The target is a helix-turn-helix type 11 domain-containing protein from Candidatus Woesearchaeota.

Target sequence: MGQRDIIDFLKRSRSKWFNASEIASKLNLSVGSVLACLRRLRKSKLIDFRSQMTKAGMVYKNVFVYKFRKPK

Starting binder: HKPFPIIIKQKDGSVTLKLPAKKEDKEAKKALKIGKKIAKLLIKALDDPSKEFDPEKIEKLVKKEFGKAPFTLTIEEDSKGIKIKIEKD

However plausible they look, the structures and binding effects described here are computed predictions, not measurements.

## L73V/S79T

How does the L73V/S79T variant fare against the starting binder, our first reference? It is predicted to fare far worse.

In the reference, the binder's L73 sits in strand 3, hydrogen bonds backbone to backbone with target M53 and leans on its side chain. Loop residue S79 rests against target R69. The variant cannot be placed reliably on the target. Valine's shorter reach may matter, but either edit could be responsible.

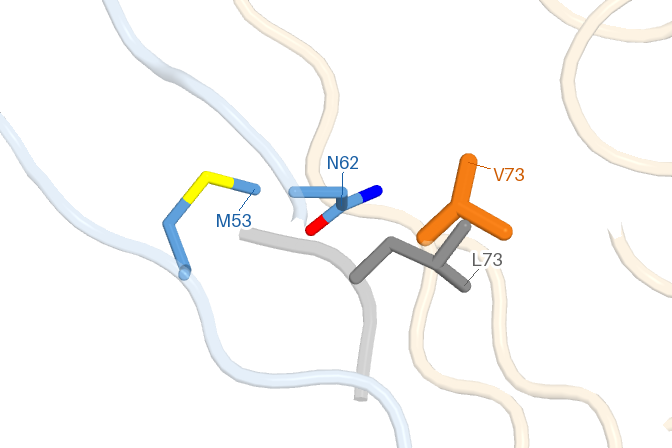
L73V near target M53 and N62, with the old side chain gray, the new one orange and target residues blue. The close-ups each come from a single predicted structure, whose polar contacts are dashed; the text goes by what most predictions agree on, which may be fewer bonds.

## E52A/K63R

Weaker or stronger: the binder with E52A/K63R? Much weaker, by prediction.

The binder's loop residue E52 lies against target K43, while K63, in helix 2, touches target M53 and Y60. Alanine removes a negative charge beside a lysine, and arginine brings a broader tip to a largely nonpolar patch. Either might hurt, but with no dependable bound structure, we cannot say which.

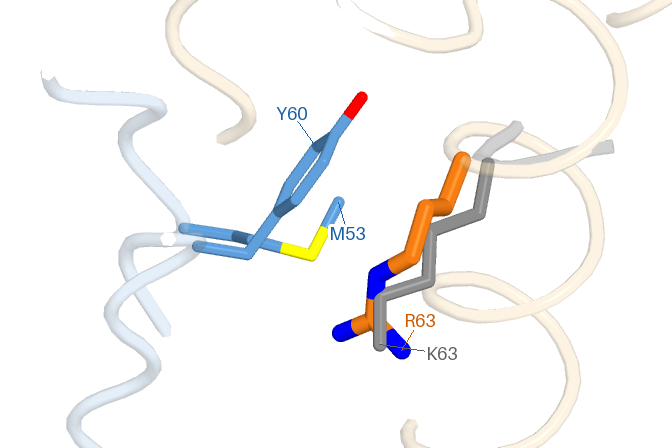
K63R beside target M53 and Y60.

## D54N/E56R

If the binder carried D54N/E56R, would its binding get stronger? No, it is expected to weaken greatly.

The binder's D54, in a loop, and E56, in helix 2, only graze target R39, yet the variant has no trustworthy placement. Charges act at a distance, so losing these acids and adding an arginine may spoil the attraction to a positive part of the target.

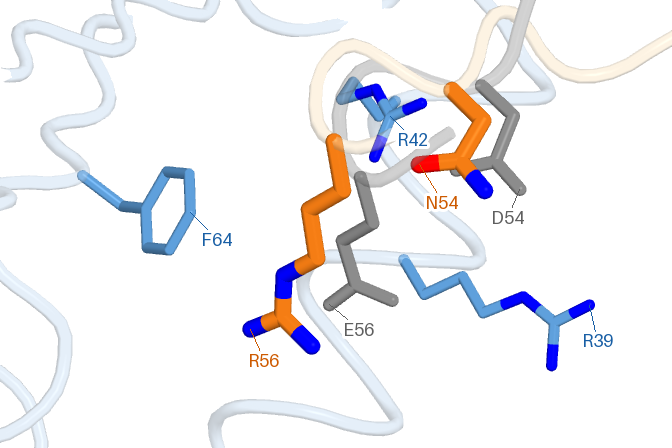
E56R and D54N with target R39, R42 and F64.

## E56Q/L73E

Does E56Q/L73E make this a weaker binder? Yes, a far weaker one in the model.

The binder's Q56 loses the faint touch that glutamate had with target R39. In strand 3, E73 keeps the backbone hydrogen bond to target M53 but no longer nestles against that residue. A carboxylate probably makes a poor neighbor for methionine, though the lost charge at 56 may contribute.

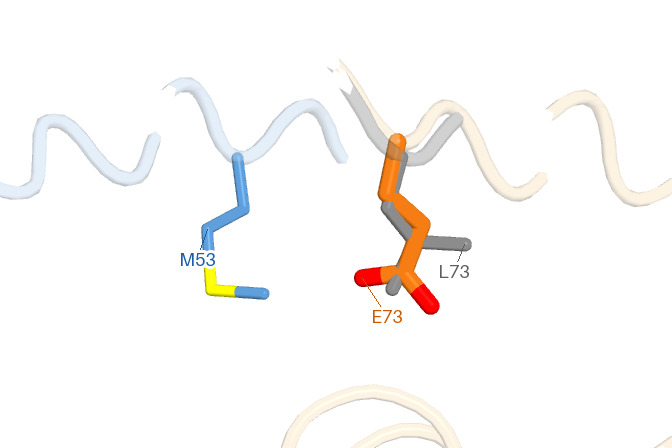
L73E next to target M53.

## E59V/E76K

Does the E59V/E76K variant gain or lose affinity? It is predicted to lose a great deal.

The binder's E59 reaches from helix 2 to target M53 and F64, and E76, in strand 3, forms a salt bridge with target R50. No convincing complex emerges for the variant. Lysine would turn that attraction into repulsion, and valine is short and poorly suited to helices, so both edits are suspect.

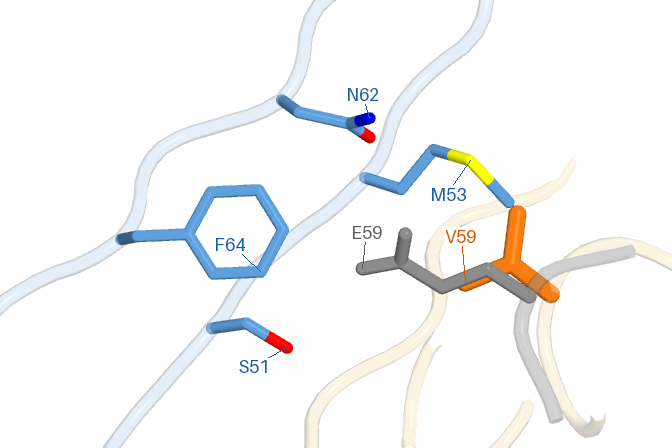
E59V, laid onto the earlier design's pose, with target S51, M53, N62 and F64.

## F53G/E76H

Is F53G/E76H worth making? Probably not; predicted binding falls steeply.

The binder's F53 hydrogen bonds to target R42 through its backbone. Glycine could do the same, but its flexibility may unsettle the loop. Histidine at 76, usually neutral, would give up the salt bridge to target R50. These remain inferences, because the variant's position on the target is uncertain.

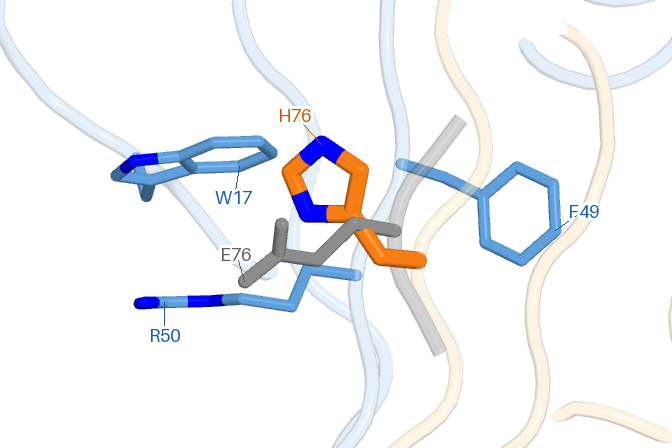
E76H with target W17, F49 and R50.

## K51V/P70D

How does K51V/P70D compare with the reference, still the starting binder? It fares better in the prediction and becomes the new reference.

The binder's loop position 51 makes no lasting target contact as lysine or valine. At loop position 70, proline only brushes target K55. Aspartate forms a salt bridge with K55, sits against K55 and A56, and hydrogen bonds to the backbone of target G57. A short acid suits this lysine-bearing stretch and likely explains the gain, although it is not tested alone.

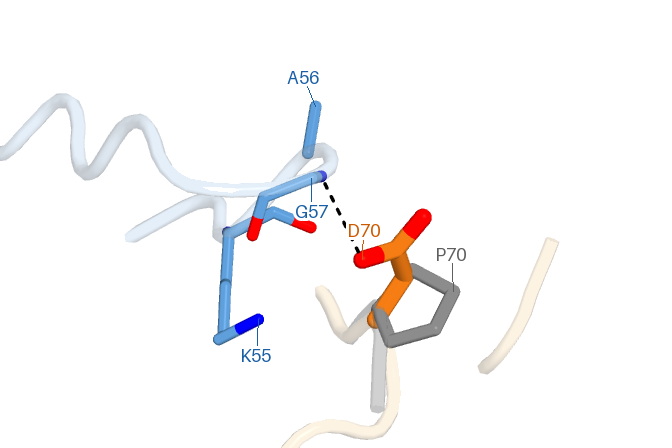
P70D beside target K55, A56 and G57.

## E59Y/E77L

With E59Y/E77L, is the binder weaker or stronger? The model makes it much weaker.

In this reference, the binder's E59 hydrogen bonds to target N62 as well as touching M53 and F64. E77, in strand 3, forms a salt bridge with target R42, lies against F49 and pairs with its backbone. The variant finds no reliable placement. Leucine cannot replace the salt bridge, and tyrosine may be too bulky at 59.

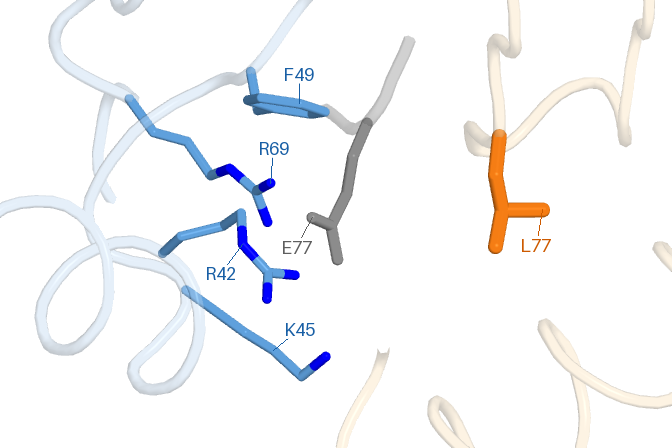
E77L, laid onto the earlier design's pose, with target R42, K45, F49 and R69.

## E24M/E59Q

Would E24M/E59Q strengthen binding? Yes, it is predicted to, and both edits join the reference.

The binder's loop position 24 has no stable target contact before or after. Q59 preserves what glutamate did, touching target M53 and F64 and hydrogen bonding to N62. A neutral amide may sit more comfortably than a charge beside those nonpolar residues, but the unchanged contacts do not reveal which edit helps.

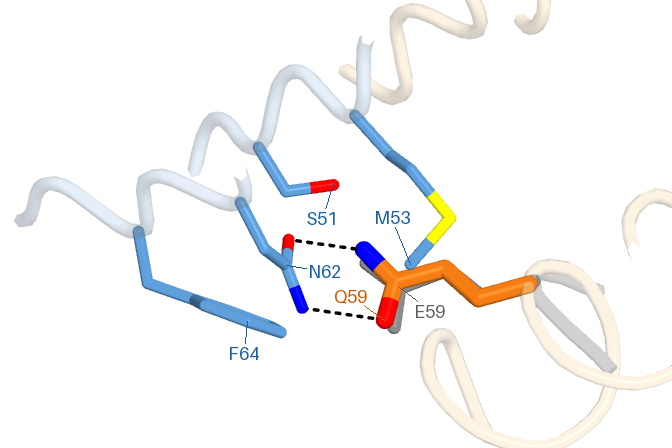
E59Q among target S51, M53, N62 and F64.

## K68R/I75L

Might K68R/I75L make this a weaker binder? Yes, it is modelled as weaker.

The binder's loop residue 68 keeps its backbone hydrogen bond to target K55. In strand 3, L75 still pairs with the backbone of target S51 but loses isoleucine's contact with F49. Isoleucine branches close to the backbone and favors strands, so its shape may suit this spot better, though K68R could share the blame.

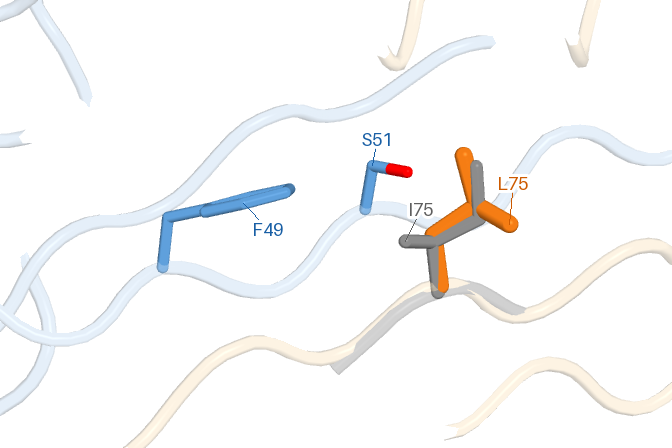
I75L near target F49 and S51.

## Q59I/F71W

Does Q59I/F71W gain or lose affinity for the target? It loses heavily in the prediction.

The binder's I59 still touches target M53 and F64 but cannot hydrogen bond to N62. In strand 3, W71 keeps phenylalanine's contacts with target M53, K55 and Y60, including the backbone pairing with K55. The binder's E77 also gains contact with target R42. The missing hydrogen bond is the visible cost, although the larger ring might add strain.

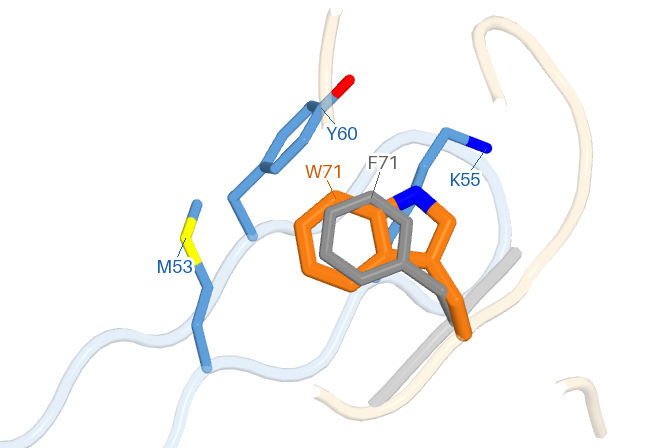
F71W against target M53, K55 and Y60.

## S14K/K83R

What about S14K/K83R: is it worth it? Probably, yes. A gain in binding is predicted, and this variant becomes the reference.

The binder's positions 14 and 83 lie in strands 2 and 4, and neither engages the target consistently before or after. The contacts do not explain the improvement; an effect on the binder's own fold is one possibility.

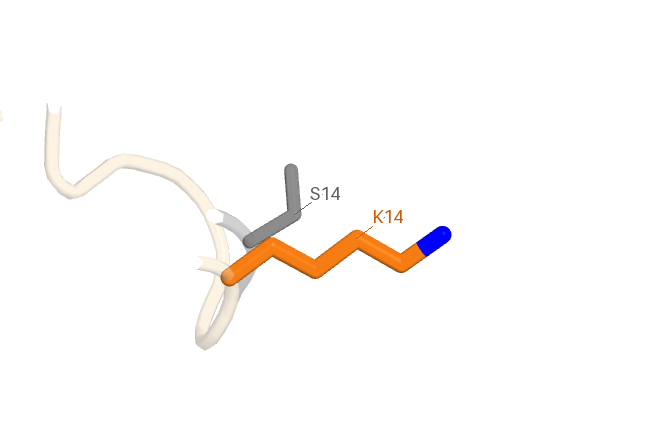
S14K, with no target residue close enough to be drawn.

## P55L/E76R

How does P55L/E76R fare against the reference? Far worse, according to the model.

The binder's P55, in helix 2, fits against target R42 and F49, whereas leucine keeps only F49. R76 loses the salt bridge to target R50 and merely skims F49 and R50, as one might expect when arginine faces arginine. Elsewhere, the binder's F53 and Q59 lose their hydrogen bonds to target R42 and N62, and E77 loses a salt bridge to target K45. The disturbance thus seems to spread beyond the edited sites.

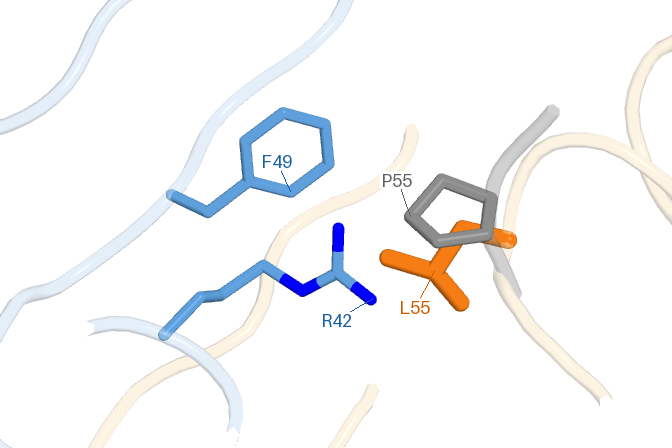
P55L beside target R42 and F49.

## P55A/E77P

Weaker or stronger: the binder carrying P55A/E77P? Expected binding is far weaker.

Alanine offers less surface to target R42 and F49 than the binder's P55 does. Proline at 77 has no charge for the salt bridges to target R42 and K45, and no backbone NH to offer in strand pairing with F49. That makes it a strong suspect, but the variant yields no credible complex to inspect.

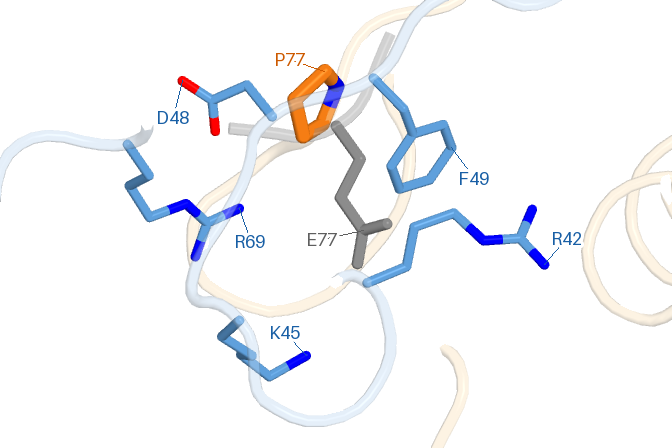
E77P with target R42, K45, D48, F49 and R69.

## Q59L/A69V

If the binder carried Q59L/A69V, would it bind more tightly? No, it is predicted to weaken instead.

The binder's loop residue 69 only grazes target K55 either way. L59 keeps contact with target M53 and F64 but, like isoleucine, drops the hydrogen bond to N62. The binder's E77 also loses its salt bridge to target K45. The pattern suggests that position 59 benefits from a polar tip.

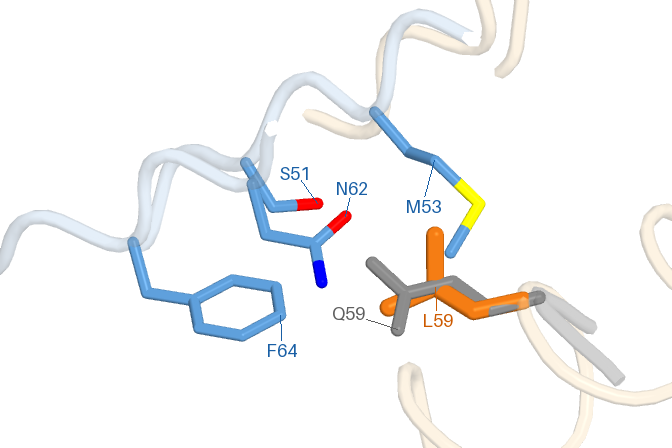
Q59L among target S51, M53, N62 and F64.

## D70R/F71W

Does D70R/F71W leave the binder weaker? Yes, predicted binding drops.

The binder's R70 hardly reaches target K55, giving up aspartate's salt bridge, its contact with A56 and its hydrogen bond to G57. The binder's K68 also loses its backbone hydrogen bond to K55. W71 again preserves phenylalanine's contacts, so charge reversal is the likelier cause, though tryptophan is not cleared.

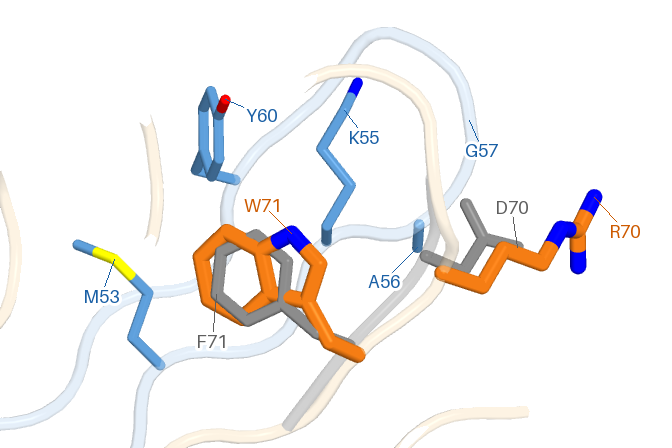
F71W and D70R with target M53, K55, A56, G57 and Y60.

## What the target asks of a binder

The best design carries S14K/E24M/K51V/E59Q/P70D/K83R. It has a confidently modelled interface and is predicted to bind far better than the start.

Final binder: HKPFPIIIKQKDGKVTLKLPAKKMDKEAKKALKIGKKIAKLLIKALDDPSVEFDPEKIQKLVKKEFGKADFTLTIEEDSKGIRIKIEKD

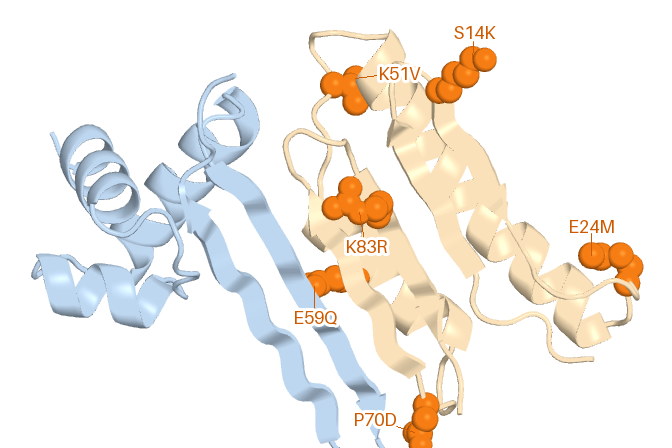
The final complex, with the target pale blue, the binder pale orange and side chains that differ from the start as orange spheres.

Since every variant pairs edits, preferences at single positions are inferences. The predictions favor a binder strand that pairs with the target's backbone, joining binder F71, L73, I75 and E77 to target K55, M53, S51 and F49. They favor retaining the nonpolar F71 against target M53 and Y60, I75 against F49, and P55 against R42 and F49, along with leucine at 73.

They also favor acids facing the target's positive residues: binder E52 at K43, D70 at K55, E76 at R50, and E77 at R42 and K45. Binder position 59 does best with a slender side chain and a polar tip, such as glutamine, which can touch target M53 and F64 while hydrogen bonding to N62.

The changes to avoid, on these predictions, are removing or reversing those acidic charges, making position 59 purely nonpolar, putting a charge at 73, and interrupting the pairing strand with proline.